Engineer: The target is holo-[acyl-carrier-protein] synthase from unclassified Pelagibacteraceae: MIIGHGIDLLEIKRVSDIYQKFNDTFVYKYFALDKIDKITPKILSNNFAIKEAFSKSLGLGFRAPCFPKDISVQRDKMGKPEIFPKNELNEYMKEKFGNFLIHVSLSDTKKYSIASVIIEKT

The starting nanobody, numbered sequentially, is: QVQLQESGGGLVQAGGSLRLSCVASGRTSSLTRMVWFRQAPGKERKFVAAIRNGRISYAESVKGRFTISRDNAKNTVHLQMNSLKPEDTAVYYCHSVDDKTYEAYWGKGTQVTVSS

This is the structural model for those sequences.
Amino acid sequence: MIIGHGIDLLEIKRVSDIYQKFNDTFVYKYFALDKIDKITPKILSNNFAIKEAFSKSLGLGFRAPCFPKDISVQRDKMGKPEIFPKNELNEYMKEKFGNFLIHVSLSDTKKYSIASVIIEKT
Amino acid sequence: QVQLQESGGGLVQAGGSLRLSCVASGRTSSLTRMVWFRQAPGKERKFVAAIRNGRISYAESVKGRFTISRDNAKNTVHLQMNSLKPEDTAVYYCHSVDDKTYEAYWGKGTQVTVSS
């Protein structure tokens, strides 16, 4: 059973501008930079598009308990993006949905990132 | 090819001071941002302070007590920690990002312990 679906389209330049221009307290929180090994404009935009799409799939946006720092984005062995909710976000989802799977798809061009997230109950 | 090495940690009583240093070595010319994080036992790493092209940022919990500074000639960043509290006890990590290769670098950390 599908619980939710979210999609997000981001302009890479806008994300890069935020990374370069905003103070580092904000930037490190907004992008969870301590969790990223290679911090390119494309990776920042791709990861944030995934987090935005996920937050929309819950119907919450970036409001408690769904904060960007608690949305872990990783890649599997084939490079496919995966989301791992952490902390209070994970507990919220377990309590509300029980067992679930999170499906992520990502595409990009030179200018844009687009992410789609589907959450299903298992 | 960048290495970050922290030093200056130790044991200090509450109200005391410590000065941390982080020396960057290797290809450091593109490291514009130098950042301190800390990790308390059983907790996630948290942002402490950053300096980038003269712009300085502090976590709210350390503002007014900690001062970050940078010596570009020595590729060294400092964290002066005053009015230390037991909740400041953590491993402190130096972190940076190379603006040309986009690689993130972490030091191995230095322990700071504040006794009450």
């Amino acid at each position: 059973m599908i619980i939710g679906h979210g999609i997000d389209l981001l302009e890479i330049k806008r994300v890069s501008d935020i990374y370069q221009k905003f103070n580092d307290t904000f930037v490190y929180k907004y992008f969870a930079l301590d969790k990223i090994d290679k911090i390119t404009p494309k990776i920042l935009s791709n990861n944030f598009a995934i987090k935005e799409a996920f937050s929309k799939s819950l119907g919450l946006g970036f409001r408690a308990p769904c904060f960007p720092k608690d949305i872990s984005v990783q890649r599997d062995k084939m490079g496919k993006p995966e989301i791992f909710p952490k902390n209070e976000l994970n507990e919220y989802m377990k309590e509300k949905f029980g067992n679930f799977l999170i499906h992520v798809s990502l595409s990009d061009t030179k200018k844009y990132s687009i992410a789609s997230v589907i959450i299903e109950k298992t | 090819q960048v290495q970050l090495q922290e030093s200056g940690g130790g044991l200090v009583q509450a109200g005391g001071s410590l000065r941390l240093s982080c020396v960057a070595s290797g290809r450091t010319s593109s490291l514009t941002r130098m950042v301190w994080f800390r990790q308390a036992p059983g907790k996630e790493r948290k942002f402490v302070a950053a300096i980038r092209n003269g712009r300085i940022s502090y976590a709210e919990s350390v503002k007014g007590r900690f001062t970050i500074s940078r010596d570009n000639a020595k590729n060294t960043v400092h964290l002066q920690m005053n009015s230390l509290k037991p909740e400041d006890t953590a491993v402190y990590y130096c972190h940076s990002v190379d603006d040309k290769t986009y690689e993130a670098y972490w030091g191995k950390g230095t322990q700071v312990t504040v006794s009450s």

Analyst: All structures and outcomes here are a model's predictions, not laboratory measurements.

Engineer: What about R to S at position 52 and S to A at position 57, in the binder's CDR2?

Analyst: R52 salt-bridges target D24 and hydrogen-bonds to the backbone of target Q20 and F22, while S57 bonds to D24's backbone. The variant scores far below the start, with no reliable pose. Losing the charge pair and the hydroxyl could both contribute.

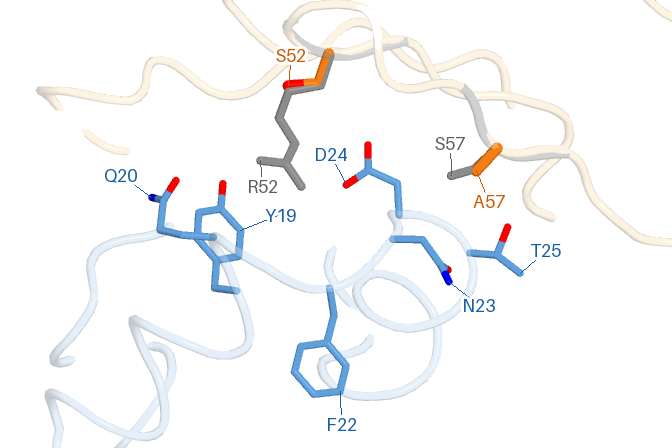
R to S at position 52 and S to A at position 57, overlaid on the earlier pose near target Q20, F22 and D24, with old side chains gray, new ones orange and target residues blue. Only one of the repeated predictions is pictured each time, with dashes for its possible hydrogen bonds; the text goes by what most predictions agree on, which may be fewer bonds.

Engineer: And R to Y at position 33, in CDR1, with R to L at position 55, in CDR2?

Analyst: R33 also salt-bridges target D24, bonds to Y19 and lies against Y28. R55 bonds to target K21's backbone. This is a far poorer predicted binder, with no dependable placement. Neither replacement is positively charged, and leucine's side chain cannot hydrogen-bond, which may explain it.

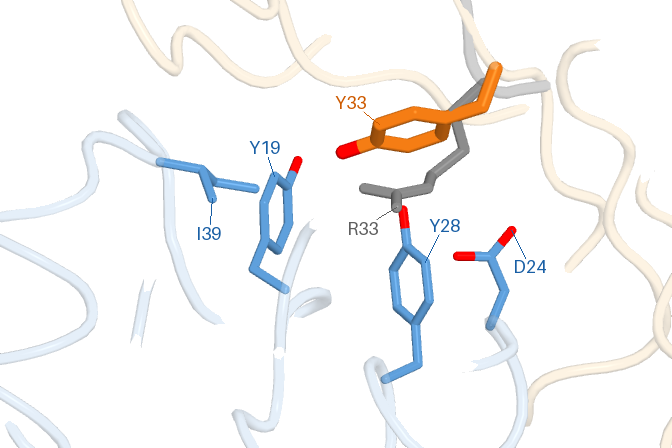
R to Y at position 33, overlaid near target Y19, D24 and Y28.

Engineer: In CDR3, V to I at position 97 and E to Y at position 103?

Analyst: V97 rests on target I39, and E103 salt-bridges target K38. The modelled interaction gets stronger, making this the current lead. I97 still meets I39, and Y103 lies along K38, though binder R33 and Y58 each lose a hydrogen bond. Extra nonpolar surface may help, and the K38 salt bridge looks dispensable.

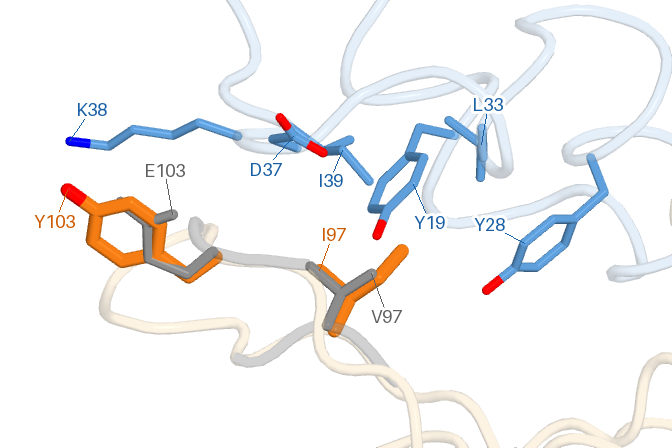
V to I at position 97 and E to Y at position 103, near target K38 and I39.

Engineer: Next, V to M at position 35, in CDR1, and R to Y at position 52?

Analyst: V35 touches target Y28, and R52 pairs with target D24. The variant ranks far worse than the current lead, and its pose is uncertain. Tyrosine cannot supply the charge, and methionine may crowd Y28.

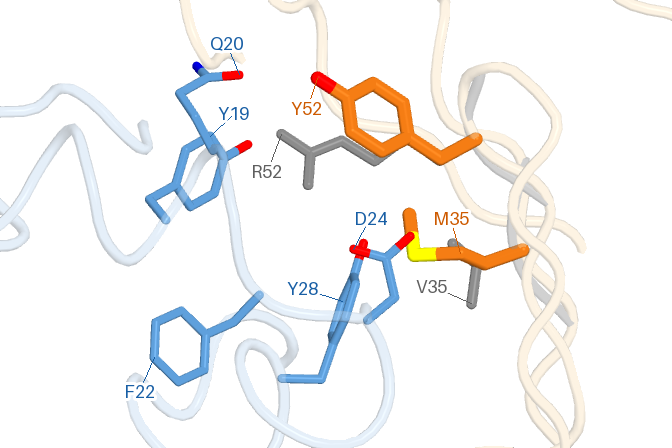
V to M at position 35 and R to Y at position 52, overlaid near target D24 and Y28.

Engineer: H to I at position 95, in CDR3, with I to M at position 97?

Analyst: H95 touches and hydrogen-bonds to target Y28, and I97 contacts target I39. Predicted binding is much weaker, with no trustworthy pose. Isoleucine forfeits the bond to Y28, and flexible methionine may fit less snugly.

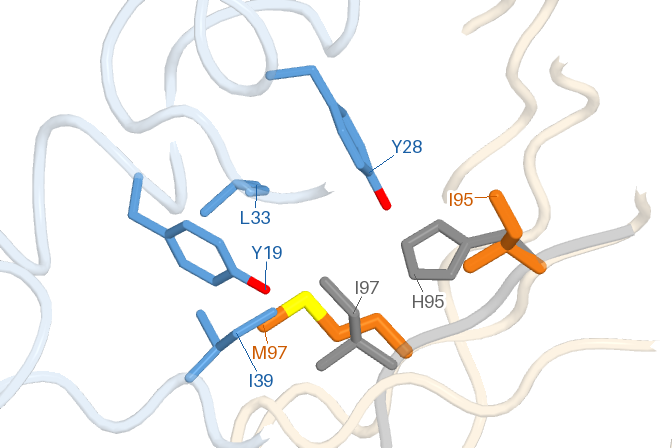
H to I at position 95 and I to M at position 97, overlaid near target Y28 and I39.

Engineer: S to G at position 30, I to L at position 56 and Y to G at position 102, one in each CDR?

Analyst: S30 and I56 make no stable contact. Y102 covers target I39, T40 and P41, and shares a backbone hydrogen bond with I39. This is a better predicted binder and becomes the current lead. G102 keeps only the backbone bond, while G30 and L56 stay uninvolved. The ring seems unnecessary, but the contacts don't explain the gain.

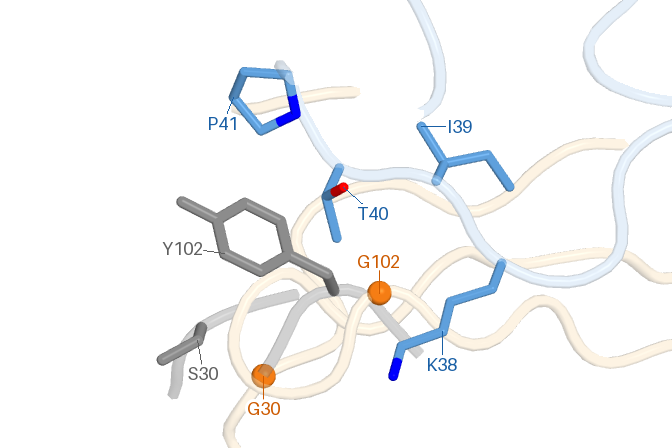
Y to G at position 102 and S to G at position 30, with target I39, T40 and P41.

Engineer: R to L at position 52, Y to R at position 58 and I to F at position 97?

Analyst: R52 holds target D24, CDR2's Y58 grazes target T25, and I97 now meets target L33 and I39. The result scores far below the current lead, without a credible pose. The lost salt bridge is a likely cause, though phenylalanine may also be too bulky.

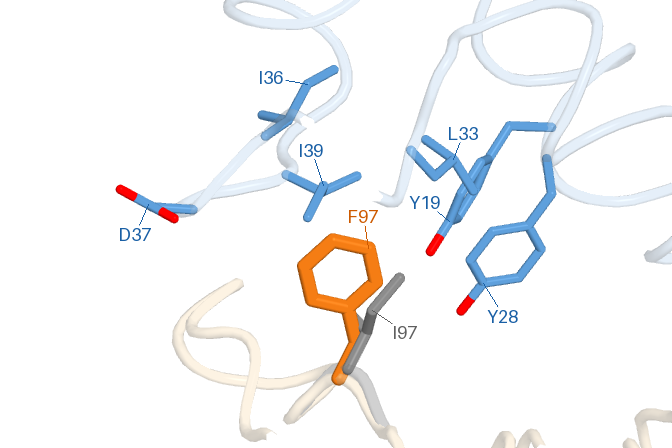
I to F at position 97, overlaid near target L33 and I39.

Engineer: R to V at position 33, I to Y at position 97 and T to Q at position 101?

Analyst: R33 engages target Y19, D24 and Y28, I97 sits against target L33 and I39, and CDR3's T101 brushes target K38. The modelled interaction gets far weaker, and no clear pose emerges. Valine lacks arginine's reach and charge, and tyrosine may overfill a nonpolar spot.

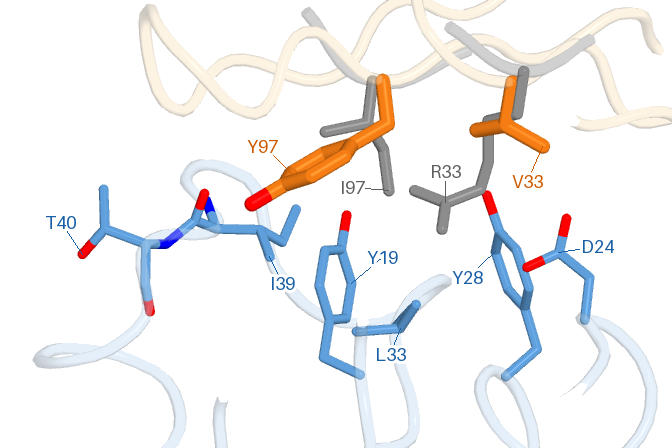
R to V at position 33 and I to Y at position 97, overlaid near target Y19, D24 and I39.

Engineer: R to Y at position 52, this time with S to G at position 57?

Analyst: Both original residues grip target D24, by its charge and its backbone respectively. The variant ranks far worse and cannot be placed reliably. Probably D24 is left with too few polar partners.

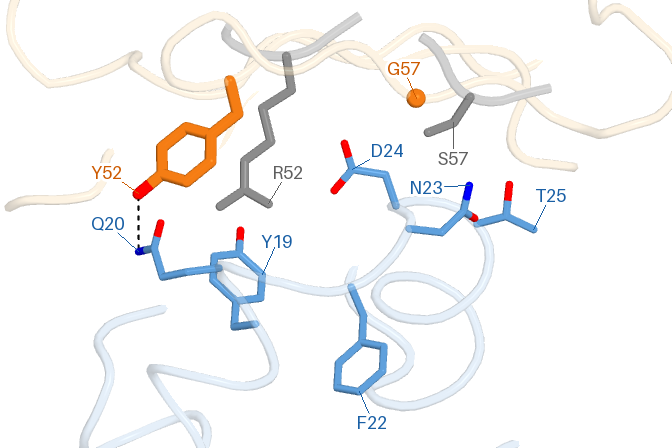
R to Y at position 52 and S to G at position 57, near target Y19 and D24.

Engineer: Within CDR3, D to Y at position 99, Y to F at position 103 and A to P at position 104?

Analyst: D99 skims target Y19, Y103 leans on target K38, and A104 bonds backbone to backbone with target D37. This is predicted to bind far more weakly, with an unresolved pose. Proline might distort the loop, though the other substitutions could contribute.

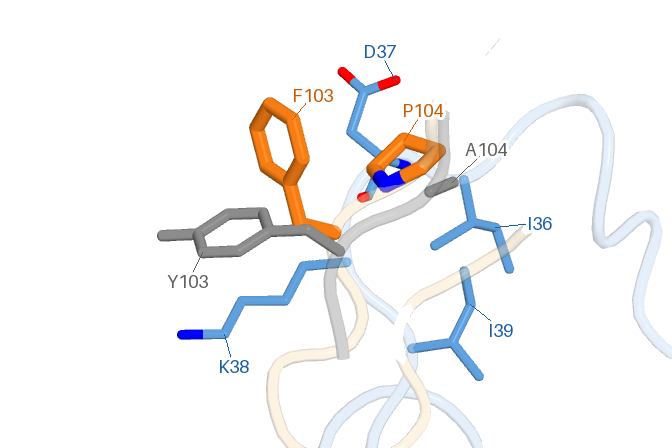
Y to F at position 103 and A to P at position 104, overlaid near target D37 and K38.

Engineer: Y to S at position 103 with A to V at position 104?

Analyst: The old residues again meet target K38 and D37. This pair scores above the current lead and replaces it. S103 makes no lasting contact, and V104 gives up the backbone bond but nestles against target D37 and I39. Binder framework E44 gains a salt bridge to target K35 and a hydrogen bond to N87. Valine's added packing plausibly helps, though it isn't tested alone.

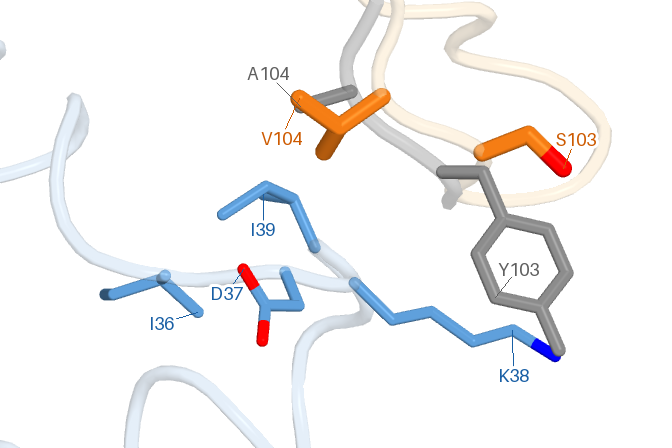
Y to S at position 103 and A to V at position 104, near target D37, K38 and I39.

Engineer: K to E at position 100, S to Y at position 103 and V to S at position 104?

Analyst: K100 and S103 have no steady partners, while V104 contacts target D37 and I39. The variant ranks worse. E100 stays free, Y103 regains target K38, and S104 bonds to D37's backbone but misses I39. Binder E44 loses target N87. Nonpolar bulk at 104 may be worth more than the backbone bond.

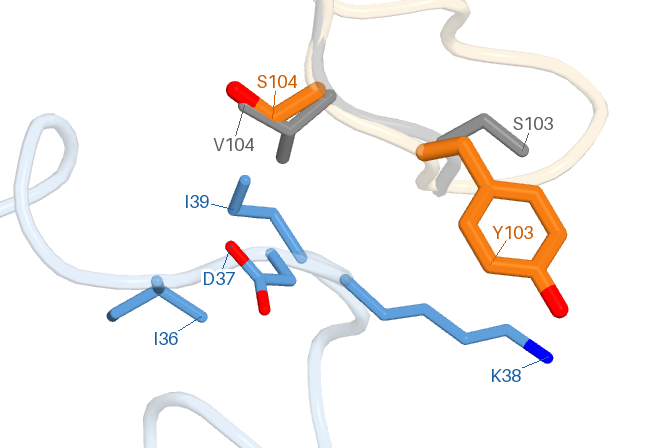
S to Y at position 103 and V to S at position 104, near target D37, K38 and I39.

Engineer: R to M at position 52, D to F at position 99 and G to Y at position 102?

Analyst: R52 pairs with target D24, D99 now hydrogen-bonds to target Y19, and G102 bonds to target I39's backbone. Predicted binding gets much weaker, and the pose is doubtful. Earlier leads accommodate Y102, so the lost polar groups at 52 and 99 are likelier causes.

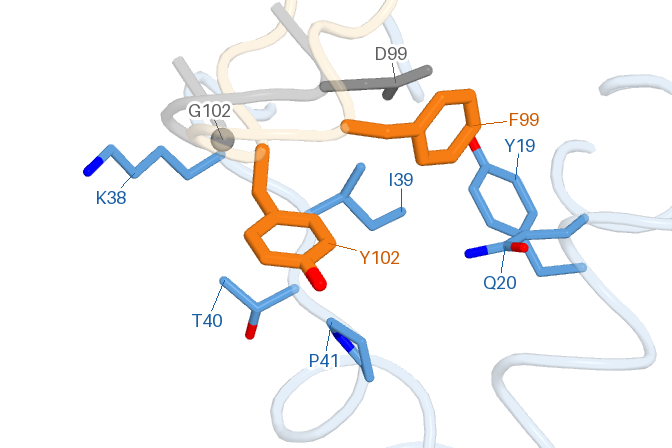
D to F at position 99 and G to Y at position 102, near target Y19 and I39.

Engineer: I to V at position 97 and V to Q at position 104?

Analyst: Both original residues touch target I39, and V104 also meets D37. This is a far poorer predicted binder. Both replacements still reach I39, and Q104 bonds to the backbone of target L33 and I36. However, binder R33 and V35 lose their packing against target Y28, suggesting that the longer glutamine shifts the fit.

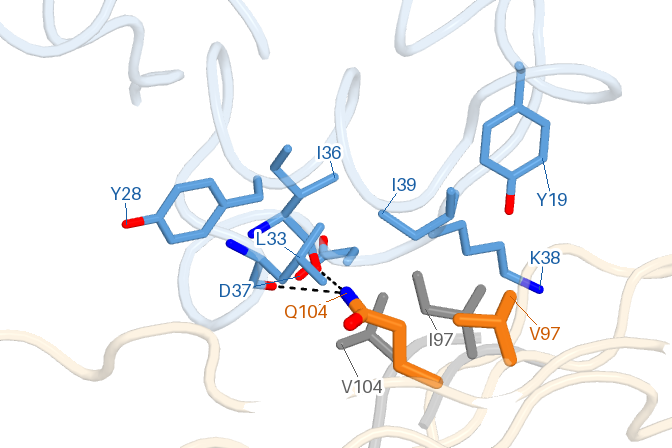
I to V at position 97 and V to Q at position 104, near target L33, I36 and I39.

Engineer: R to N at position 52 and H to W at position 95?

Analyst: R52 salt-bridges target D24, and H95 bonds to target Y28. The variant scores far below the current lead. N52 hardly reaches D24, W95 contacts target I39 instead of Y28, and binder D99 loses its bond to target Y19. Apparently neither replacement preserves the polar anchoring.

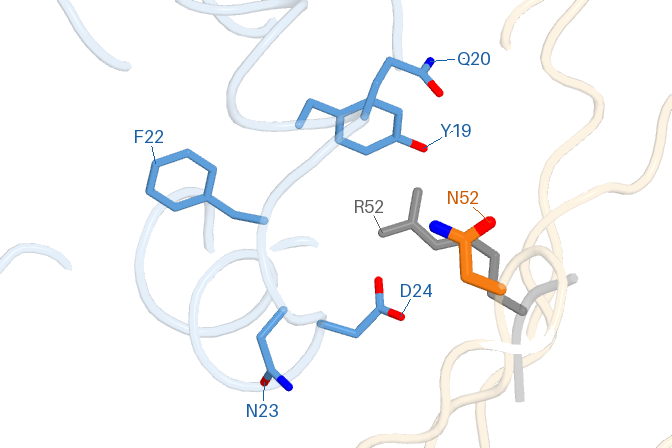
R to N at position 52, near target Y19, F22 and D24.

Engineer: G to Y at position 102 and V to A at position 104?

Analyst: G102 bonds to target I39's backbone, and V104 presses on target D37 and I39. The modelled interaction gets weaker. Y102 keeps that bond and spreads across target K38 to P41, and binder T101 and S103 gain bonds to K38. A104 bonds to D37's backbone but leaves I39, while binder E44 and R52 each lose a hydrogen bond. The added contacts seem not to offset those losses.

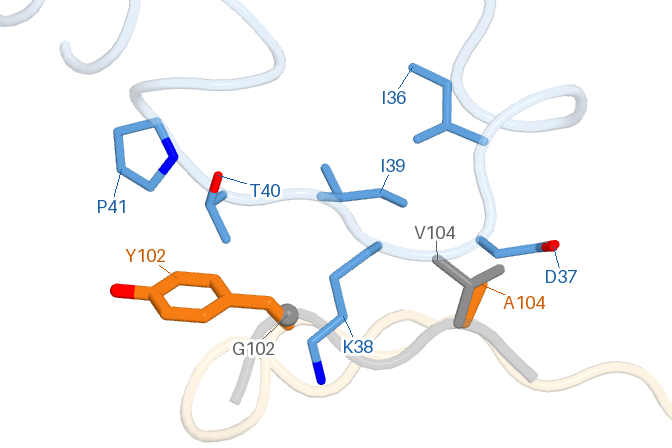
G to Y at position 102 and V to A at position 104, near target D37, I39 and P41.

Engineer: R to G at position 52, S to N at position 57 and Y to P at position 58?

Analyst: R52 and S57 hold target D24, and Y58 lightly touches target T25. The variant ranks far worse, with no convincing pose. Glycine removes the salt bridge, and proline may disturb the strand.

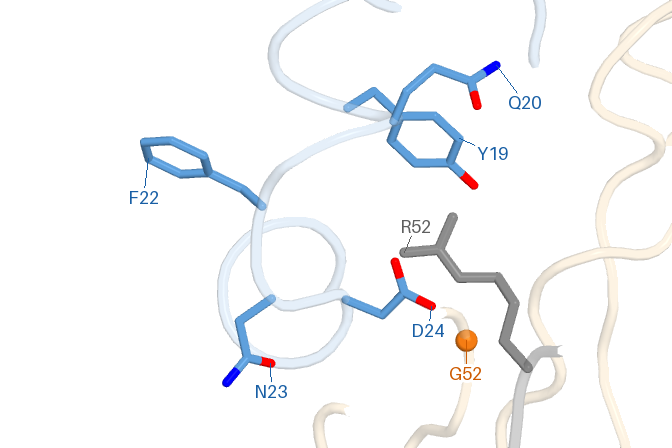
R to G at position 52, near target Y19, F22 and D24.

Engineer: Which design comes out best overall?

Analyst: The lead from round 11, carrying G30, L56, I97, G102, S103 and V104. It ranks far better than the start, with a confidently predicted interface: QVQLQESGGGLVQAGGSLRLSCVASGRTSGLTRMVWFRQAPGKERKFVAAIRNGRLSYAESVKGRFTISRDNAKNTVHLQMNSLKPEDTAVYYCHSIDDKTGSVYWGKGTQVTVSS

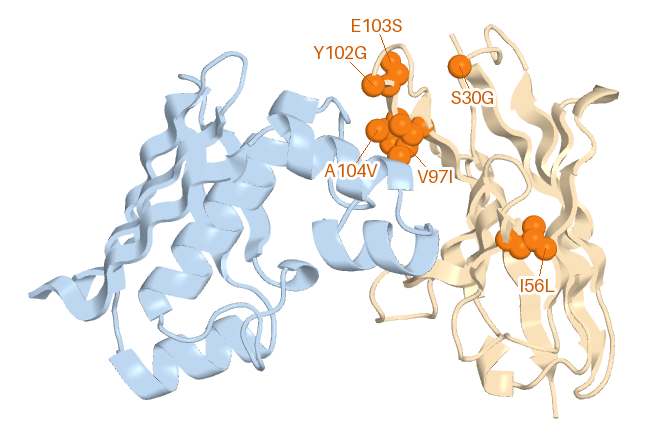
The final complex, with the target pale blue, the binder pale orange and side chains differing from the start as orange spheres.

Engineer: What does this target want from a binder?

Analyst: The predictions favor arginines at binder positions 33 and 52 around target D24, supported by a serine at 57. Target Y28 takes nonpolar contact from binder V35, F37 and F47 and a hydrogen bond from H95, while target Y19 takes bonds from binder R33 and D99. Against target I39, they favor branched nonpolar side chains at 97 and 104 and a backbone bond from 102. Small residues suffice at 102 and 103.

They disfavor replacing R33, R52 or H95, putting aromatics at 97 or 99, and using polar residues or proline at 104. Every round combines substitutions, so each single-position preference remains an inference.